How does a small helical protein hold on to a surface where acidic side chains lie among exposed hydrophobic ones? Covering nonpolar groups is favorable, but stripping water from a carboxylate is costly unless a partner takes its place. This is the problem posed by a site on a Halococcus protein containing a proliferating cell nuclear antigen (PCNA) C-terminal domain.

The target's sequence: MSTESHTYDESSATASIQPDDVDTDTAETECPTLTAAVSVGRVQRFLDAIRTVNDEFQLEVTPDGLTGNVVNDSRTTMGSVRLDASACESYQATAGKITIQTSRLREVTRMTSNRDVMRLTLDGDSQTLNVEADGVECSLQMNESTQMSAVSELDEADHPSVCVLEGGELKRVMKAAGHVATEVDFRIEHTRERFVAEANGDSDRLVAPREAADIEELLVGAVPVASTFNLGYLRQIRRPIHKRTEVTLALGTDSPLLVAFDIADGAGHVEYSIAPVVTTDDDEGDE

The starting minibinder, 63 residues long: MSKKARILAKELKQLTRFLIRMAKKAGRKKLSEAKQRQVEIAQKVFKKVSKKFPKQVKKDLAQ

Structure prediction before any mutation:
């Protein structure tokens, strides 16, 4: 036992004595700036796509536009919703991220007309997002920042196969599967060149194939791919999908589903990542 | 040519046709974000398959 080493106290004030008593872990003036004017209707489409996953989200602000990053409580569904700067009547911003809730901003959209212009202001000094539309004003406090990744930044398994369906077709498949089971199997059969949704319930079965000739695009990989998904999570993301919207499904085996589509007539873009049902020993059910 | 090499060749042909078609559309007007995302995914797959195909052919010839 060295006397010199043991005289140092781990809680020693020496480790806490420094000229930097300021909290360096706090985002020091990293709050973005934003001055934007955008239609209430476009903001509503943006918020609806986020809210279907969770109310609290990270708003990523850049000079090029806004991205809402969101994850549900079980962390099985992630979403990224983008609204380009060019979709705004005016837009000026510096880069940064804030955490807010959709519900308070959504209330302003519901009190006003979709044709009204919403003005969003965030200065670099405040922790407040200021919102105005048609004489309705609201100031939104930011929550503690949350670490969230954009869907496009996920390090996920390859998506060797792609199926592009109309939103109405996807919704019909999900609805039919929901009458049969709580889970749906999606697969792309590379030899037969088709997309298949299959649901197996206690007494009922649904098989909904879509041949390559009957869908917008089918890019089959070198091997067949299949994953199983919880219909509850899939149905949550249905609402922002218009029936005529082109929906891109990127599918792998036992891999997250990428669901991608445009909203607000191309003014925005949505991507969801939905975790598959994991096939473990306890998932077999009959073992 | 083995069955495995034929499958890879078919995949390359499909991806090439898709990417050419999208390039023609992009020459007329800007692709939607949805289409751009499809192109990005297809390009990633094409790059991977382009590496696998000649390796598989070499493997087949060595047998």
């Amino acid at each position: 036992m060295s006397t010199e080493s043991h005289t140092y106290d781990e809680s020693s004030a020496t480790a806490s004595i420094q000229p930097d008593d300021v909290d360096t872990d706090t985002a020091e003036t990293e709050c973005p700036t934003l001055t934007a004017a955008v239609s209430v209707g476009r903001v509503q489409r943006f918020l609806d796509a986020i809210r279907t996953v969770n109310d609290e989200f990270q708003l990523e602000v850049t000079p090029d536009g806004l991205t809402g990053n969101v994850v549900n409580d079980s962390r099985t569904t992630m979403g990224s919703v983008r609204l380009d700067a060019s979709a705004c009547e005016s837009y000026q911003a510096t880069a940064g991220k804030i955490t807010i809730q959709t519900s308070r901003l959504r209330e302003v959209t519901r009190m006003t007309s979709n044709r009204d212009v919403m003005r969003l202001t965030l200065d670099g000094d405040s922790q407040t997002l200021n919102v105005e539309a048609d004489g309705v004003e609201c100031s939104l406090q930011m929550n503690e920042s949350t670490q969230m990744s954009a869907v496009s930044e996920l390090d996920e398994a390859d998506h060797p196969s792609v199926c592009v369906l109309e939103g109405g077709e996807l919704k019909r498949v999900m609805k039919a599967a929901g009458h049969v089971a709580t889970e749906v199997d999606f697969r792309i059969e590379h030899t037969r060149e088709r997309f298949v949704a299959e649901a197996n319930g206690d007494s009922d079965r649904l098989v909904a194939p879509r041949e390559a000739a009957d869908i917008e695009e089918l890019l089959v990989g070198a091997v067949p791919v299949a994953s199983t998904f919880n219909l509850g999570y899939l149905r949550q993301i249905r609402r922002p999908i218009h029936k005529r919207t082109e929906v891109t499904l990127a599918l792998g085996t036992d891999s997250p589903l990428l669901v991608a589509f445009d909203i607000a007539d191309g003014a925005g873009h949505v991507e969801y990542s939905i975790a598959p049902v994991v096939t473990t020993d306890d998932d077999e059910g009959d073992e | 040519m083995s069955k495995k090499a034929r499958i890879l060749a078919k995949e390359l042909k499909q991806l090439t046709r898709f990417l050419i078609r999208m390039a023609k559309k992009a020459g007329r007007k800007k692709l939607s974000e949805a289409k751009q995302r499809q192109v990005e995914i297809a390009q990633k797959v094409f790059k991977k398959v382009s590496k696998k195909f000649p390796k598989q052919v070499k493997k087949d010839l060595a047998q």

All structures and binding effects described here are predicted by computation, and none has been measured. Each step makes substitutions in the baseline, the best design so far, and is compared with it.

What happens when the binder takes E11S and Q14W in helix 1, with S32R in the loop?

Result: Computed binding goes down sharply, and the start remains the baseline. There, binder E11 and Q14 hydrogen-bond to the target backbone at A222 and V220, respectively. Serine may be too short and tryptophan too bulky to do likewise. The variant cannot be placed reliably, so its contacts are unknown.

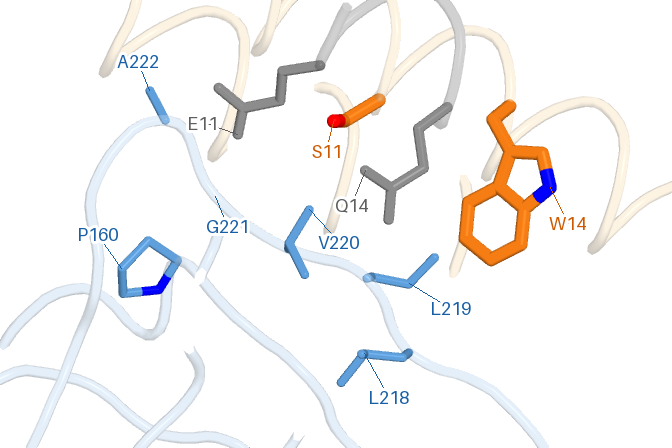
Q14W and E11S overlaid on the baseline pose near target L219, V220 and A222, with old side chains gray, new ones orange and target residues blue. Throughout, dashed lines are the polar contacts of just the one model drawn; some don't hold up in repeat predictions, and the text doesn't count them.

What does Q38H do on its own in helix 2?

Result: It sends computed binding far down and is dropped. Binder Q38 lies against target V164 and hydrogen-bonds to E246 and T248. Histidine yields no dependable pose, perhaps because its ring cannot match the reach of a flexible amide.

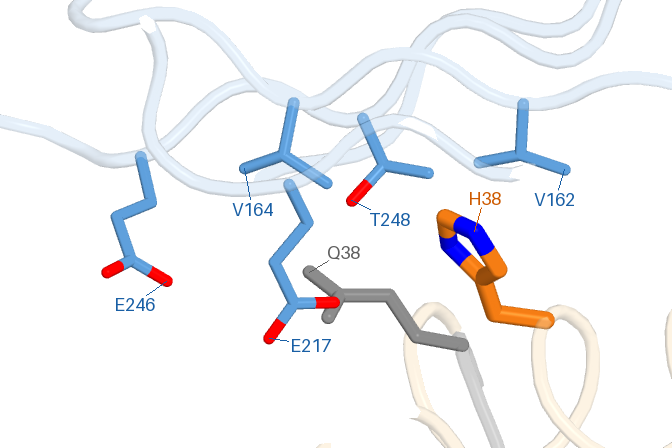
Q38H beside target V164, E246 and T248.

How does the binder respond to S32Y in the loop, with E33K and I41S in helix 2?

Result: Computed binding falls steeply, and the baseline stands. Lysine might suit nearby target D84 and D262, but it forfeits the salt bridge from binder E33 to target R82. Serine removes the hydrocarbon that binder I41 rests on target V162. With no settled pose, the blame cannot be divided.

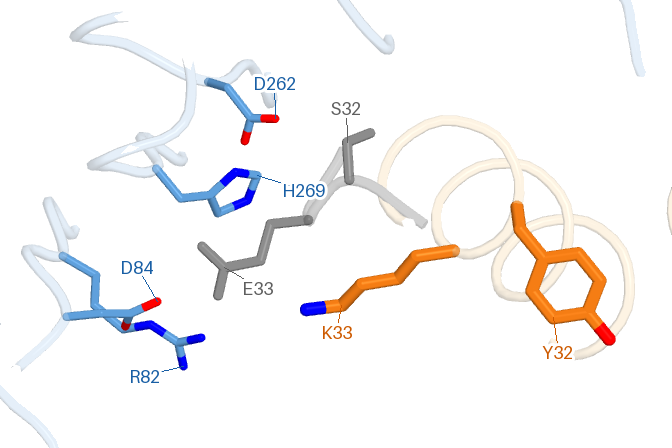
E33K and S32Y overlaid on the baseline pose near target R82, D84 and D262.

What if helix 2 receives V45Y, K48R and K58E?

Result: The set is discarded after a large drop in computed binding. Binder V45 sits against target P160, while K48 only grazes target D158 and K58 has no lasting partner. Tyrosine may crowd the proline's loop, though the variant's placement is too uncertain to tell.

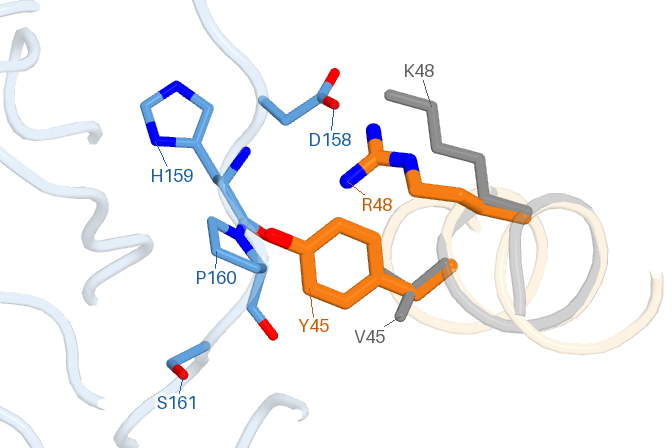
V45Y and K48R overlaid on the baseline pose near target D158 and P160.

Where do Q14M, F18A and R21A, all in helix 1, lead?

Result: Computed binding goes far down, so none is kept. Binder F18 covers target E217 and L219, and binder R21 pairs with the charge of E217. No clear pose emerges, plausibly because alanines fill neither role and methionine lacks the hydrogen-bonding amide of Q14.

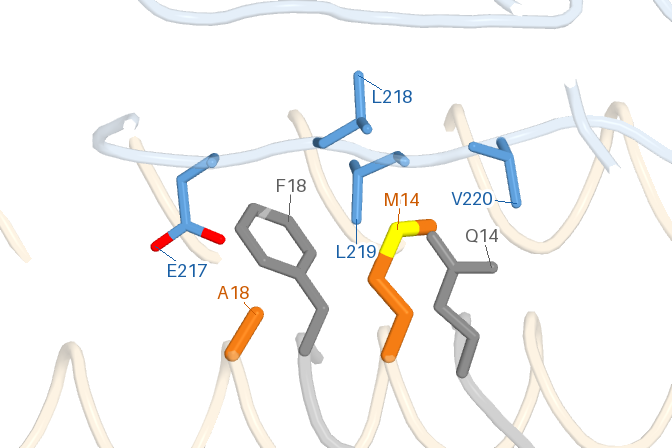
Q14M and F18A overlaid on the baseline pose near target E217, L219 and V220.

How do E11Y in helix 1 and Q38Y and A42L in helix 2 fare?

Result: They lower computed binding greatly and are set aside. Rings replace two of the binder's hydrogen-bonding side chains, and leucine adds bulk where A42 just brushes target L219. Crowding is possible, but there is no trustworthy pose to confirm it.

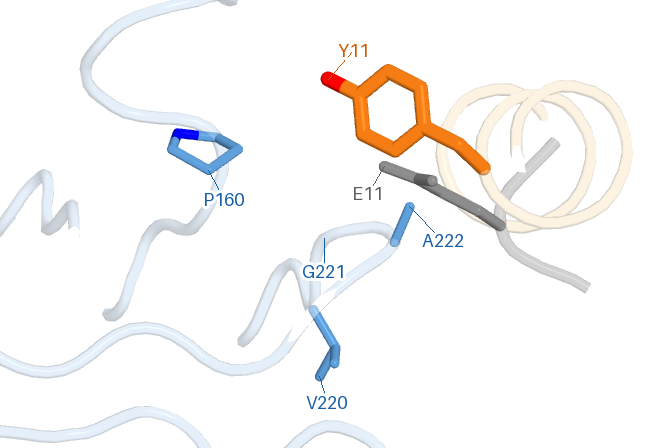
E11Y beside target G221 and A222.

What follows from F18I and R21L in helix 1, with K35R in helix 2?

Result: Computed binding drops heavily, leaving the baseline unchanged. Arginine could in principle preserve the salt bridge from binder K35 to target E246, whereas leucine cannot preserve that from R21 to target E217. Losing the F18 ring may also matter, although the new contacts are unresolved.

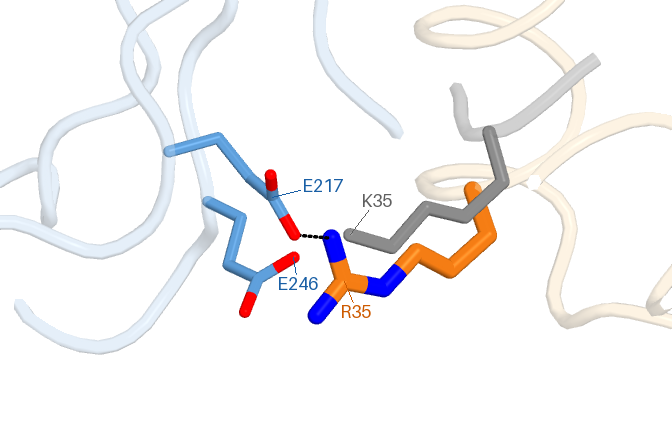
K35R near target E217 and E246.

What about I7F in helix 1, joined by A34R and Q38E in helix 2?

Result: Down goes computed binding, by a wide margin, and these too are dropped. Binder I7 touches target A222, and the backbone of A34 hydrogen-bonds to target D262. Larger residues may fit poorly there, and binder E38 would put negative charge beside target E246. These remain inferences, as the variant has no firm placement.

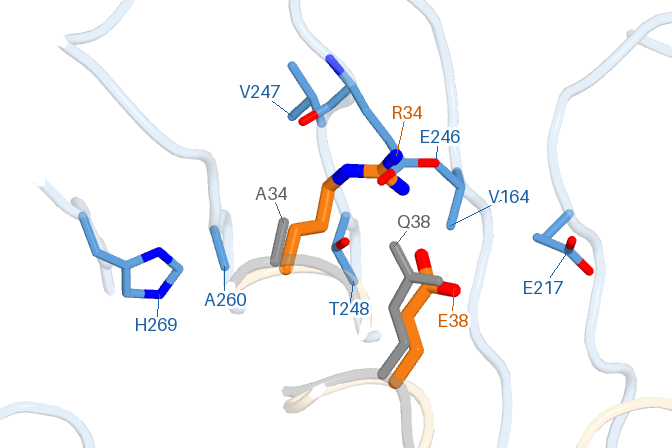
Q38E and A34R overlaid on the baseline pose near target V164, E246 and T248.

What is the effect of Q14E alone?

Result: The fall in computed binding is large, so glutamine stays. Binder Q14 lies on target L219 and hydrogen-bonds to the V220 backbone. Glutamate has nearly the same shape but is charged and cannot donate a hydrogen bond, which may explain why no convincing pose appears.

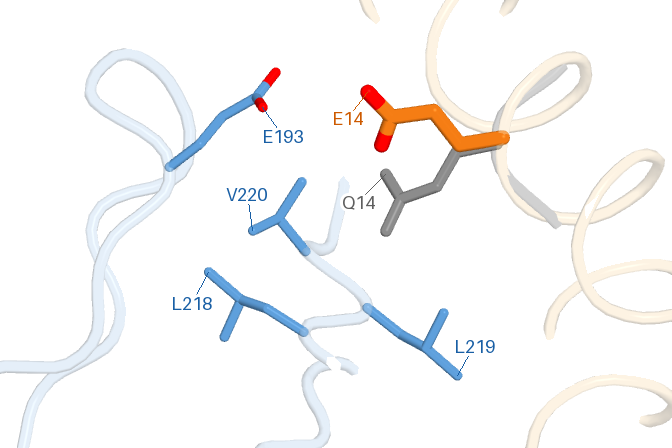
Q14E overlaid on the baseline pose near target E193, L219 and V220.

And the loop substitution S32Y by itself?

Result: Computed binding goes down a long way, and serine is retained. Binder S32 makes only glancing contact with target D262, and the variant has no reliable pose, so contacts do not explain the loss. Perhaps this loop has little room for a large side chain.

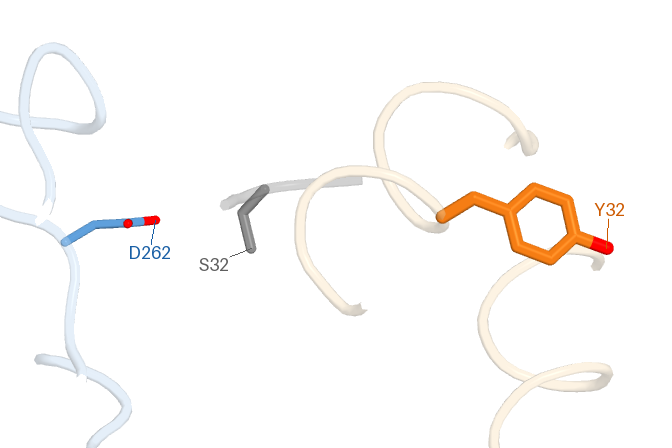
S32Y overlaid on the baseline pose near target D262.

What comes of Q14I and F18M in helix 1, together with E33H in helix 2?

Result: Computed binding goes plainly down, and the start is still the baseline. The binder gives up an amide, an aromatic ring and the charge that pairs with target R82. Any of these could contribute, and the variant's position is uncertain.

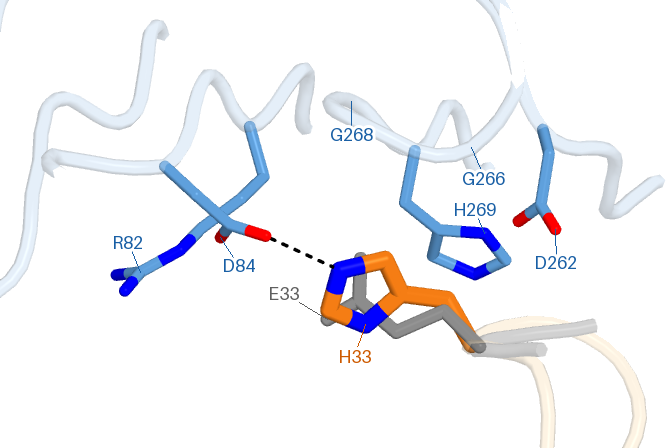
E33H among target R82, D84, D262 and H269.

What does V45Q do in helix 2?

Result: Computed binding goes up sharply, and this variant becomes the baseline. Glutamine rests on target P160 just as valine does, so the contacts leave the gain unexplained. A flexible polar side chain may suit this target loop better than a short, branched, nonpolar one.

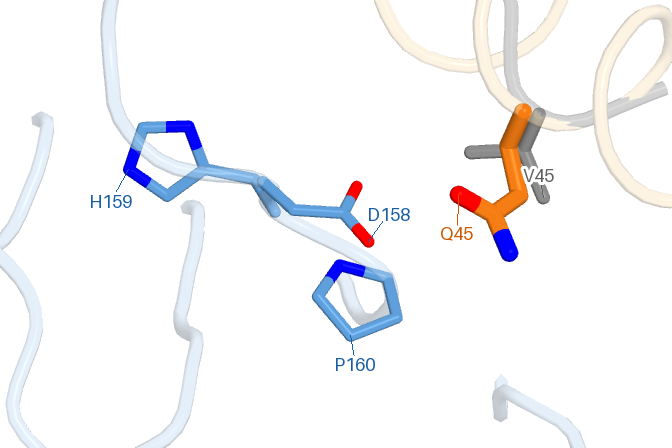
V45Q beside target D158, H159 and P160.

With Q45 in place, how do R21Q in helix 1 and R37E and K44L in helix 2 fare?

Result: Computed binding goes down steeply, and none is carried forward. Binder R21 and R37 form salt bridges with target E217 and E271, respectively, while K44 has no regular partner. Neutralizing one arginine and reversing the other's charge probably hurts, though no secure pose is available to show it.

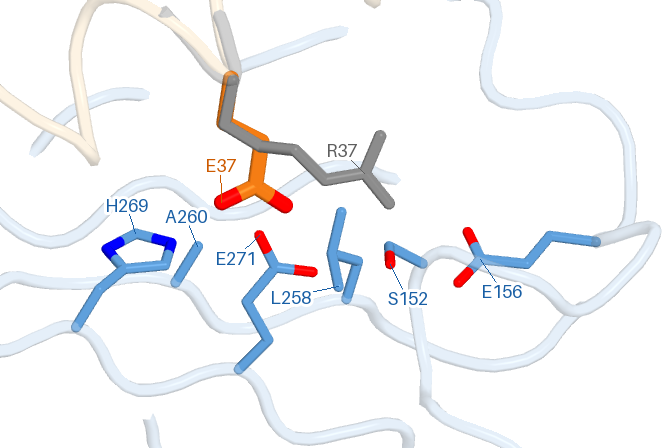
R37E overlaid on the baseline pose near target L258, H269 and E271.

What happens with K10E alone in helix 1?

Result: There is a clear decline in computed binding, and the baseline holds. The salt bridge from binder K10 to target E193 disappears, and glutamate finds no stable partner. Binder Q45 also loses contact with target P160, suggesting that the disturbance spreads.

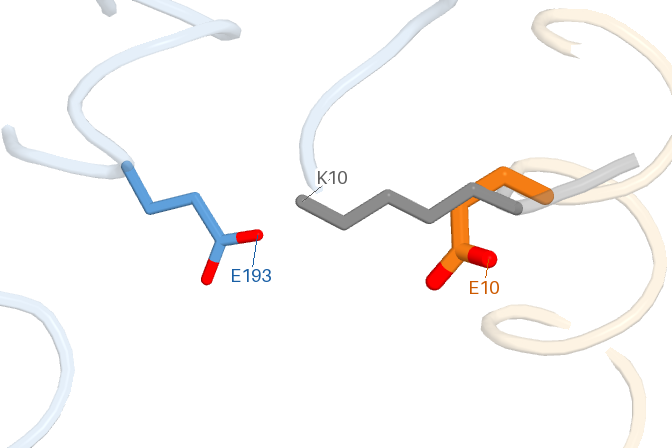
K10E near target E193.

What if K10E comes with R17K in helix 1 and E33S in helix 2?

Result: Computed binding goes clearly up, and all three join Q45 in the baseline. Before this step, binder E33 lies against target H269 and near the like charge of D84, whereas S33 hydrogen-bonds to target D262. Binder E10 trades the E193 salt bridge for contact with target A222, and position 17 has no steady partner either way.

The pose also shifts. Binder L15 and M22 meet target L219 and E217, respectively, and R21 gains a hydrogen bond to the target's L218 backbone. Binder I7 and E11 stop packing against the target loop at A222. Since K10E alone is harmful, relief of repulsion at position 33 is an attractive explanation, but no variant isolates it.

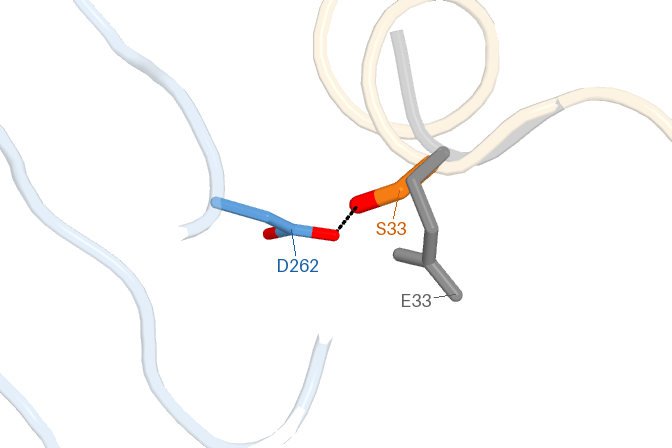
E33S near target D262, with the earlier binder overlaid on the new pose.

The best design overall carries K10E, R17K, E33S and V45Q, and its computed binding is far above that of the start: MSKKARILAEELKQLTKFLIRMAKKAGRKKLSSAKQRQVEIAQKQFKKVSKKFPKQVKKDLAQ

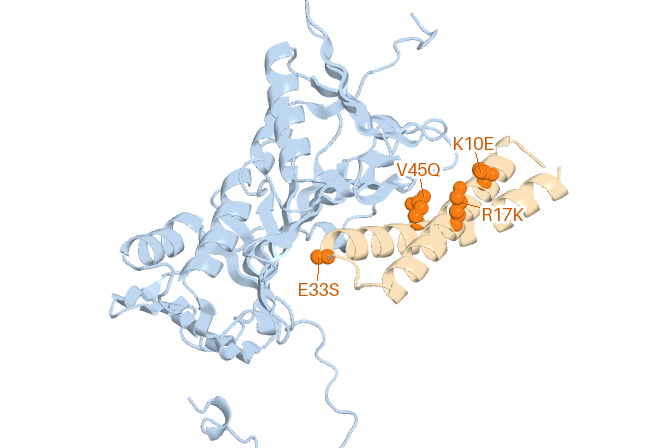
The final complex, with the target pale blue, the binder pale orange and side chains that differ from the start as orange spheres.

What, then, does this target want? The predictions favor a hydrophobic center bordered by hydrogen-bonding and positive side chains. In the confidently modelled final interface, binder L15 and F18 cover target L219, while binder I41 sits on target V162, A250 and L258. Around them, salt bridges join binder R21 and K25 to target E217, R37 to target E271, and K48 and K52 to target D158. These roles rest on modelled contacts and, for some, on combined substitutions.

Single substitutions favor glutamine at binder positions 14, 38 and 45, and serine at 32. In the final pose, Q38 hydrogen-bonds to the target backbone at V162 and E217, and Q45 does so at H159, although Q14 is no longer among the main contacts. The small polar S32 and S33 bond to target E246 and D262, respectively.

The predictions disfavor rings at positions 32 and 38, an acid at 14, and combinations that strip away F18, I41, R21 or R37. Glutamate at 10 is unfavorable alone yet present in the best design, so each charge is best judged together with the substitutions that accompany it.